A tyrosine on a loop of the target, a MarR family transcriptional regulator from Bacillales, is the landmark of this site: several residues of an 81-residue minibinder gather around it. All structures and outcomes described here are computed predictions, untested by experiment.

Target sequence: MNKDKLLKKLQNASRGNFFSMEIAKATEDDEHKIEELVKELEREGKIKLRECVQREYSVYLYGIIKYASE

Starting binder: SNLSKKEINKILKLAMKLMDLVLPYVPKKKRAEYISILTRKMQLQNVDGIGNFFASIMRKYKIKDKKSKKTFKKIVKLINQ

Computed backbone of the complex, before any changes:
């Protein structure tokens, strides 16, 4: 999974500007990759992350899509 | 960016295998409901939904056996590639 694919998933899960999404994970590498991609999207001004909750088999993401930066 | 038909079919086969592995942990009264939910996600080829479905079940019923975790890992790897 790459940054653009993740952004599209967050946009597809959004209602208005807010997104709420669960992403399945199986390993620490999955966890690290998701966190890295989310941080990149936030650094680029594409999203504002409100919550990132690590669960045993998934990551819960909640935040805001920033459309003005595209 | 989209998974190939071959990759989707592999996910569907792994999902049927994982369902067989996790069902014994699920109360008998709820098994038909979970089977129906998974079947619908498979019919729609909703691979993210399949991954989240199993993540939810494995968390809820604290499923940690090696075969279930290995099969789930294969599904997640294909979904998140």
């Amino acid at each position: 999974m790459n940054k653009d694919k993740l952004l599209k998933k967050l946009q597809n899960a959004s209602r208005g500007n807010f997104f709420s999404m669960e992403i399945a994970k199986a390993t620490e590498d999955d966890e690290h990759k998701i966190e890295e991609l989310v941080k990149e999207l936030e650094r680029e001004g594409k999203i504002k992350l409100r919550e990132c909750v690590q669960r045993e088999y998934s990551v819960y993401l909640y935040g805001i899509i920033k459309y003005a930066s595209e | 960016s989209n998974l190939s038909k071959k990759e989707i079919n592999k996910i569907l086969k792994l999902a049927m295998k994982l369902m067989d592995l996790v069902l014994p942990y699920v109360p008998k009264k709820k098994r038909a409901e979970y089977i129906s939910i998974l079947t619908r996600k498979m019919q729609l080829q909703n691979v993210d939904g399949i991954g989240n479905f199993f993540a939810s079940i494995m968390r809820k019923y604290k499923i940690k056996d090696k075969k279930s975790k290995k099969t789930f890992k294969k599904i997640v790897k294909l979904i998140n590639q």

The binder initially surrounds target Tyr57 with Ala55 and Met58 from helix 3, Phe72 from helix 4, and a backbone hydrogen bond from loop residue Ile63. The same two helices meet the target's strand and loop from Glu22 to Thr27. Salt bridges join binder Asp48 to target Lys9 and binder Lys64 to target Glu56.

## Mutant R59T

The change R59T, in helix 3, leaves computed binding about the same. Binder Arg59 lies against target Arg55, bringing two positive charges together, whereas threonine only brushes target Glu56 and Tyr57. Relief from repulsion may offset the lost packing. The starting design is retained.

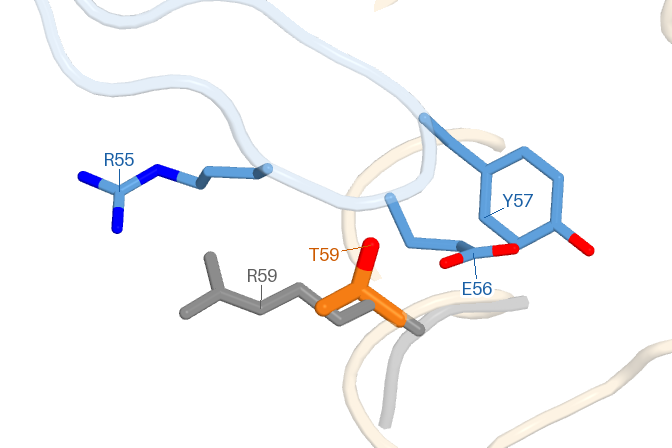
R59T with target Arg55, Glu56 and Tyr57, showing the old side chain in gray, the new one in orange and target residues in blue. Each close-up shows one of several predicted models, with close polar atoms joined by dashes; a bond that most other predictions lack is treated as absent in the text.

## Mutant R59K

With R59K at the same position, the mutant is predicted to bind far worse. Lysine preserves the positive charge that sits near target Arg55, so charge alone cannot account for the difference. The mutant has no reliably modelled placement, which leaves no contacts to explain the result. Arginine stays.

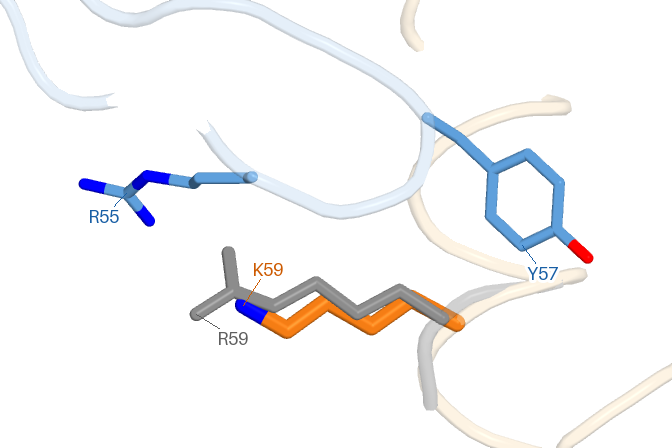
R59K beside target Arg55 and Tyr57.

## Mutant A55G

A55G, also in helix 3, is predicted to weaken binding. The binder's alanine rests its methyl group against target Tyr57, which glycine hardly reaches. Losing this small nonpolar contact is a plausible cause, as is glycine's tendency to loosen a helix. The change is dropped.

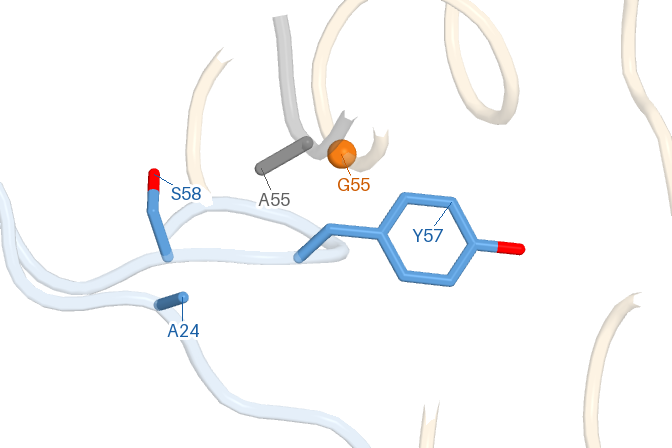
A55G with target Ala24, Tyr57 and Ser58.

## Mutant N52D and S56I

When N52D and S56I enter helix 3 together, the modelled interaction gets stronger. Binder Asn52 hydrogen-bonds to the backbone of target Glu22 and Ala24; aspartate keeps the Ala24 bond and uses its negative charge to pair with target Lys9. Binder Ser56 has no consistent partner, while the larger isoleucine lies against target Glu22.

Nearby, binder Asp48 switches its salt bridge from target Lys9 to Lys5, so each lysine has its own carboxylate. Binder Ala55 reaches target Ala24 and binder Arg59 pairs with target Glu22, although helix 4 gives up some packing against target Ala26 and Thr27. Neither change can be credited alone, and both pass into the best design so far.

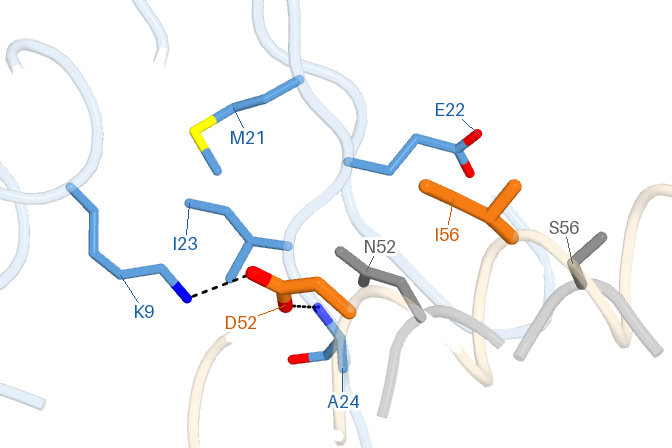
N52D and S56I with target Lys9 and Met21 through Ala24.

## Mutant S1T and D48R

Combining S1T, at the binder's amino terminus, with D48R, in helix 3, sends computed binding sharply down. Threonine grazes target Lys5, where serine has no regular contact. Arginine forfeits the salt bridge between binder Asp48 and target Lys5 and only skims target Met1 and Lys9. The bridge from binder Arg59 to target Glu22 also disappears. Charge reversal beside two lysines seems the likelier cause, though it is not tested alone. Neither change is kept.

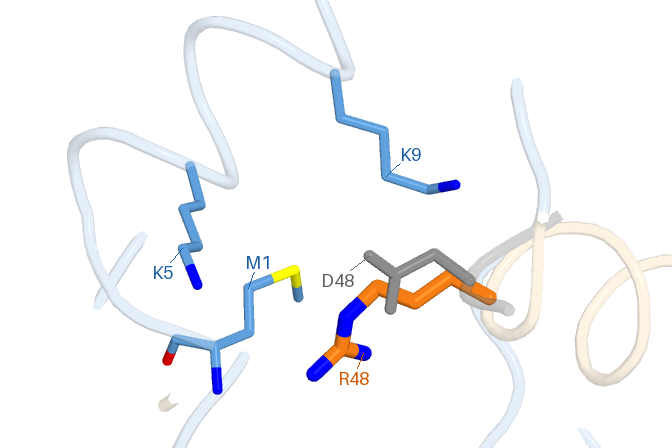
D48R near target Met1, Lys5 and Lys9.

## Mutant F53L

The helix 3 change F53L is predicted to be helpful. Neither phenylalanine nor leucine makes a lasting contact with the target, so the contacts do not explain the gain. An adjustment of the binder's own packing is one possibility. Leu53 joins Asp52 and Ile56 in the best design so far.

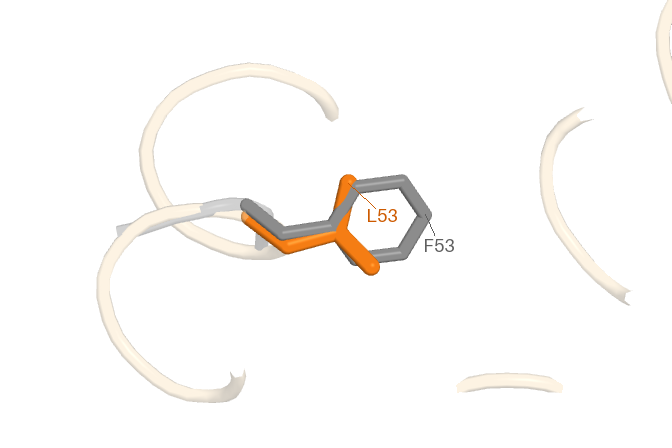
F53L, with no target residue near enough to be drawn.

## Mutant D52K and N80R

A mutant carrying D52K in helix 3 and N80R in helix 4 is predicted to bind much worse. Binder Lys52 lies against target Glu22, without aspartate's bonds to target Lys9 and Ala24. Binder Asn80 at this stage hydrogen-bonds to target Asp30; arginine instead meets target Met1 and the Ala24 backbone. Binder Asp48 moves from target Lys5 back to Lys9, and binder Ile56 and Arg59 lose their packing against target Glu22. Disrupted charge pairing probably contributes, but the two changes cannot be separated, and both are discarded.

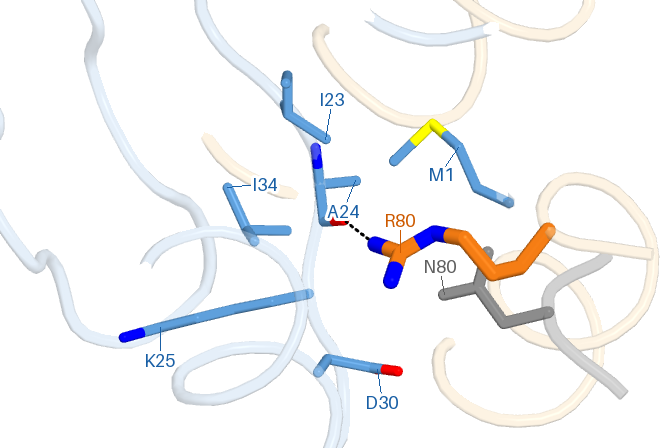
N80R among target residues including Met1, Ala24 and Asp30.

## Mutant K69G

K69G, in helix 4, makes the modelled interaction far weaker. In the best design so far, binder Lys69 forms a salt bridge with target Glu56 and leans on target Tyr57, roles suited to a charged tip on a long hydrocarbon stem. Glycine retains only a glancing contact with the tyrosine and may also destabilize the helix. Packing of binder Ile56 and Arg59 against target Glu22 is lost too. Lysine is retained.

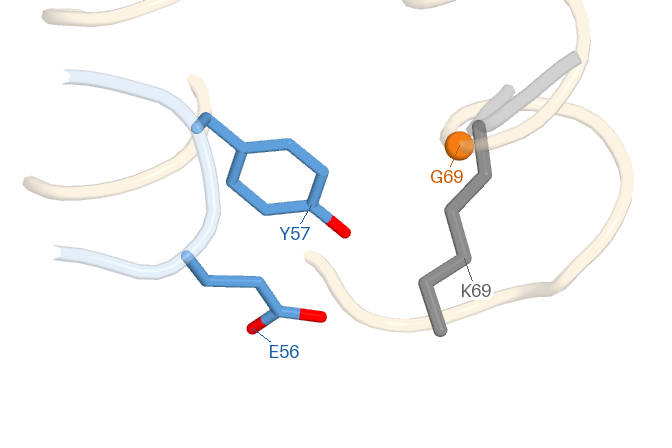
K69G beside target Glu56 and Tyr57.

## Mutant K69L

At the same position, K69L is predicted to be very harmful. Leucine suits a helix and offers nonpolar bulk, but cannot form a salt bridge with target Glu56. Taken with the glycine result, this suggests that lysine's charge or reach matters. The mutant's modelled arrangement is too uncertain to confirm that reading, and the change is set aside.

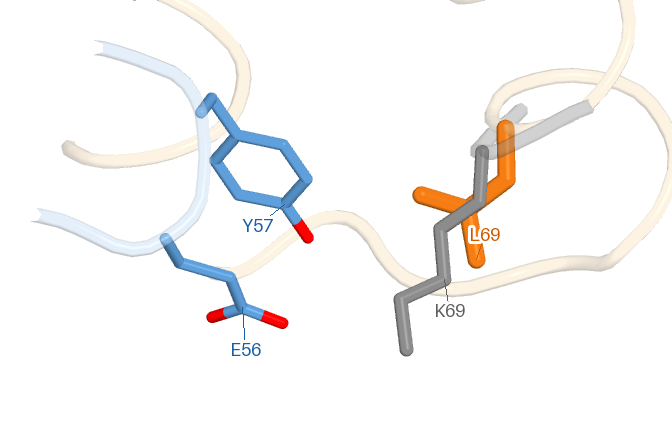
K69L beside target Glu56 and Tyr57.

## Mutant I56R and F72L

Computed binding goes down steeply with I56R in helix 3 and F72L in helix 4. Despite its complementary charge, binder Arg56 scarcely meets target Glu22, against which isoleucine packs. Binder Phe72 spans target Ala24 and Tyr57, while the smaller leucine reaches only the tyrosine. Binder Asp48 gains contact with target Lys9, but binder Arg59 loses its packing against target Glu22, and binder Asn80 its bond to target Asp30. Looser packing from either change could be responsible, and neither is carried forward.

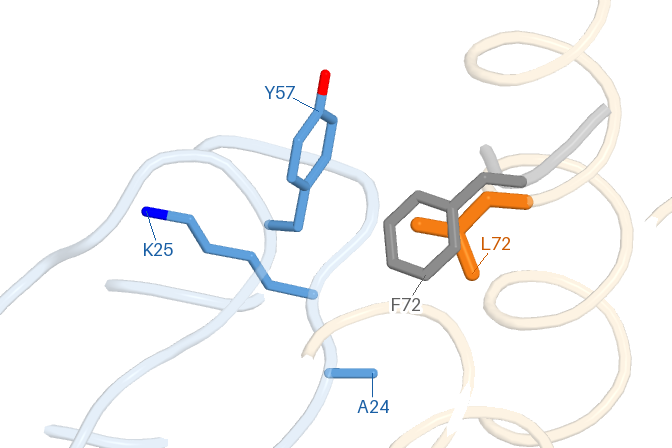
F72L with target Ala24, Lys25 and Tyr57.

## Mutant N80L

Near the end of helix 4, N80L is predicted to weaken binding. Leucine touches target Met1 and Asp30, but cannot donate the hydrogen bond that the binder's asparagine offers Asp30. Nonpolar contact appears to be a poor exchange for a polar bond beside this acidic residue, and asparagine stays.

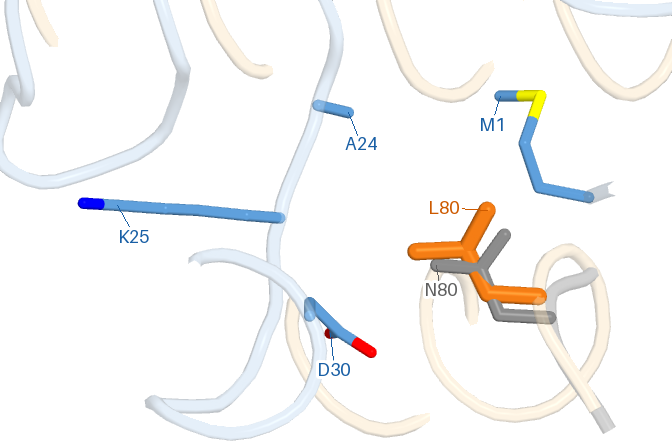
N80L with target Met1, Ala24, Lys25 and Asp30.

## Mutant R59D

With the charge reversal R59D in helix 3, computed binding goes up. Binder Arg59 has a salt bridge to target Glu22, but also lies against the like-charged target Arg55. Aspartate gives up that bridge, nestles against target Arg55 and Tyr57, and hydrogen-bonds to the backbone of target Glu56, Tyr57 and Ser58, as well as to the Ser58 side chain.

A short carboxylate is well suited to accepting bonds from a loop's backbone amides. These bonds probably matter more than removing the positive charge, since threonine brings no gain, albeit in the starting design. Asp59 becomes part of the best design so far.

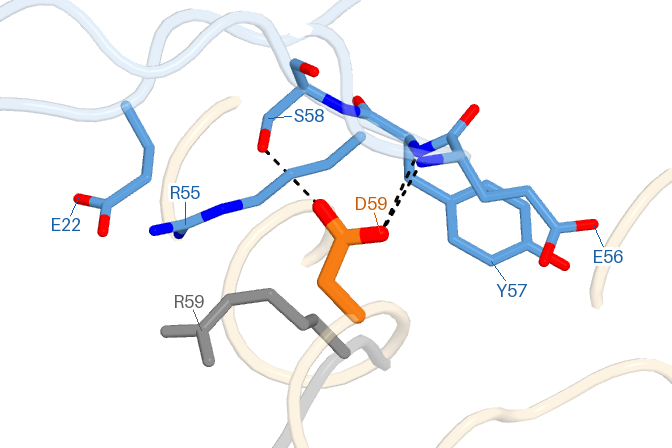
R59D with target Glu22 and Arg55 through Ser58.

## Mutant K17I

K17I, in helix 1, is predicted to be harmless, with no clear benefit. Neither lysine nor isoleucine consistently engages the target, which may be why exchanging a charge for a nonpolar group matters so little. The change is not adopted.

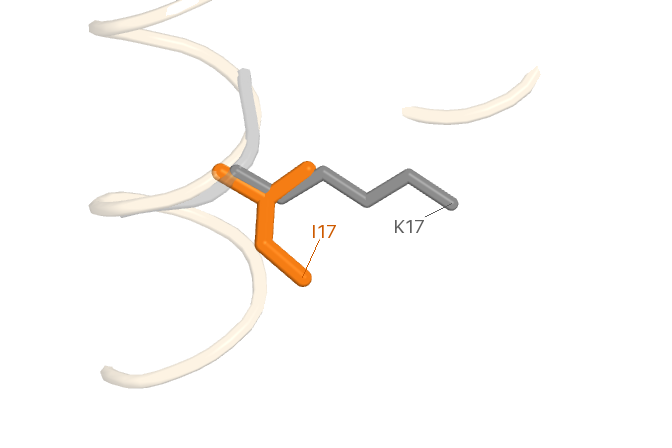
K17I, with no target residue close enough to show.

## Mutant F72W

The mutant with F72W in helix 4 is predicted to bind far worse. Tryptophan preserves phenylalanine's contacts with target Ala24 and Tyr57 and even adds a hydrogen bond to the backbone of target Lys25, while binder Val76 loses its contact with that lysine. This modest exchange does not readily explain so large an effect, though the bigger ring may crowd the interface. Phenylalanine remains.

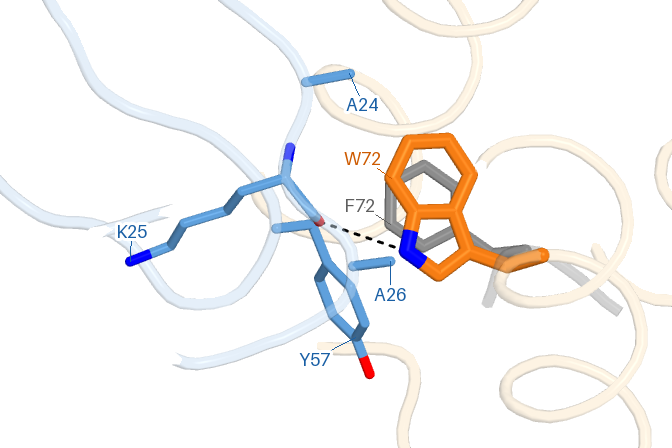
F72W with target Ala24, Lys25, Ala26 and Tyr57.

## Mutant K10E

After K10E in helix 1, the modelled interaction is essentially unchanged. The position has no regular target partner with either side chain, so its charge seems to matter little to recognition. The best design so far keeps lysine.

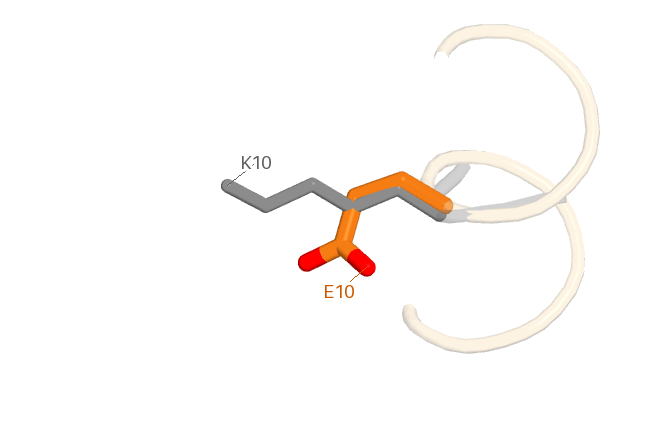
K10E, with no target residue within drawing range.

## Mutant D59W

D59W, in helix 3, is predicted to weaken binding greatly. Tryptophan still lies against target Arg55, but loses aspartate's packing against target Tyr57 and all its hydrogen bonds to target Glu56, Tyr57 and Ser58. This supports the inference that the loop favors a compact hydrogen-bond acceptor over a broad ring. Aspartate is kept.

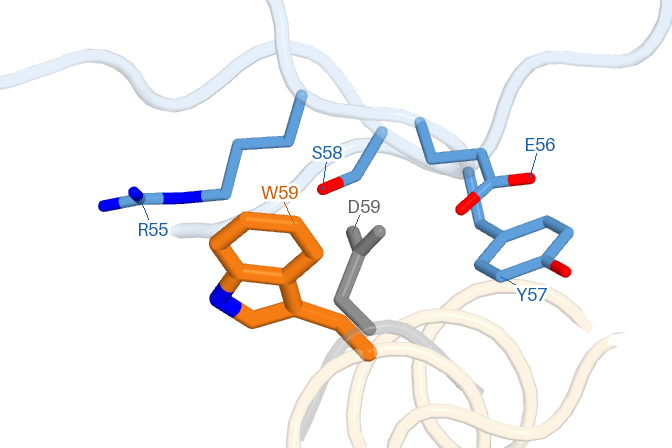
D59W with target Arg55 through Ser58.

## Mutant D52V and M58N

The modelled interaction gets much weaker when D52V and M58N are combined in helix 3. Valine touches target Glu22 but cannot reproduce aspartate's bonds to target Lys9 and Ala24. Asparagine still meets target Tyr57, with a shorter, more polar side chain than methionine. Binder Asp48 again leaves target Lys5 for Lys9, binder Ala55 and Ile56 lose contact with target Ala24 and Glu22 respectively, and binder Asp59 comes close to the like-charged target Glu56. The resemblance to the mutant containing D52K points toward position 52, without isolating it. Both changes are rejected.

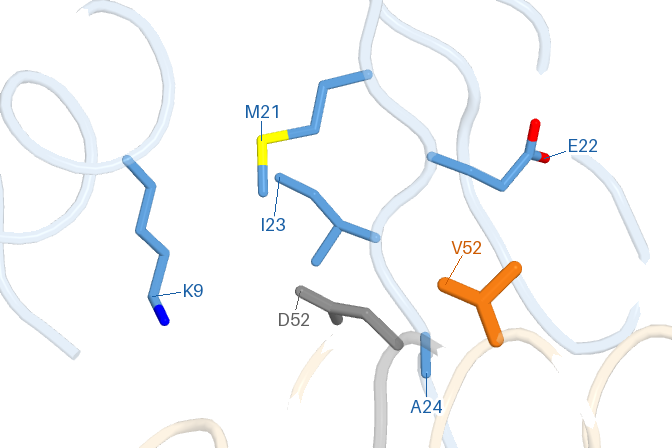
D52V with target Lys9 and Met21 through Ala24.

## What the target wants

The best design overall carries N52D, F53L, S56I and R59D. It is predicted to bind far better than the starting design, and its interface is modelled with confidence.

Final binder: SNLSKKEINKILKLAMKLMDLVLPYVPKKKRAEYISILTRKMQLQNVDGIGDLFAIIMDKYKIKDKKSKKTFKKIVKLINQ

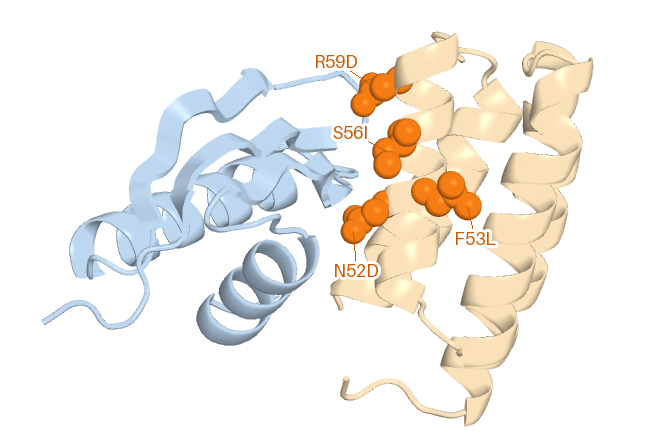
The whole final complex, with the target in pale blue, the binder in pale orange and side chains that differ from the start as orange spheres.

The predictions favor a binder that encloses target Tyr57 and places acidic groups along helix 3. Binder Asp48 and Asp52 pair with target Lys5 and Lys9, while binder Asp59 hydrogen-bonds to the target backbone from Glu56 to Ser58. Around the tyrosine, the favored binder side chains are a small Ala55, a nonpolar Met58, a long, basic Lys69 and an aromatic Phe72, supported by the backbone of Ile63. Binder Lys64 pairs with target Glu56.

Elsewhere, binder Ile56 covers target Glu22, binder Lys73 and Val76 rest on the target loop around Ala26, and binder Asn80 gives target Asp30 a polar partner. Leucine is preferred to phenylalanine at binder position 53 without any steady target contact, while the changes tried in helix 1 make little difference.

The predictions disfavor glycine at binder position 55, glycine or leucine at 69, lysine or tryptophan at 59, tryptophan at 72 and leucine at 80. On the less direct evidence of paired changes, they also argue against giving up the carboxylates at 48 and 52 or the close nonpolar packing at 56 and 72.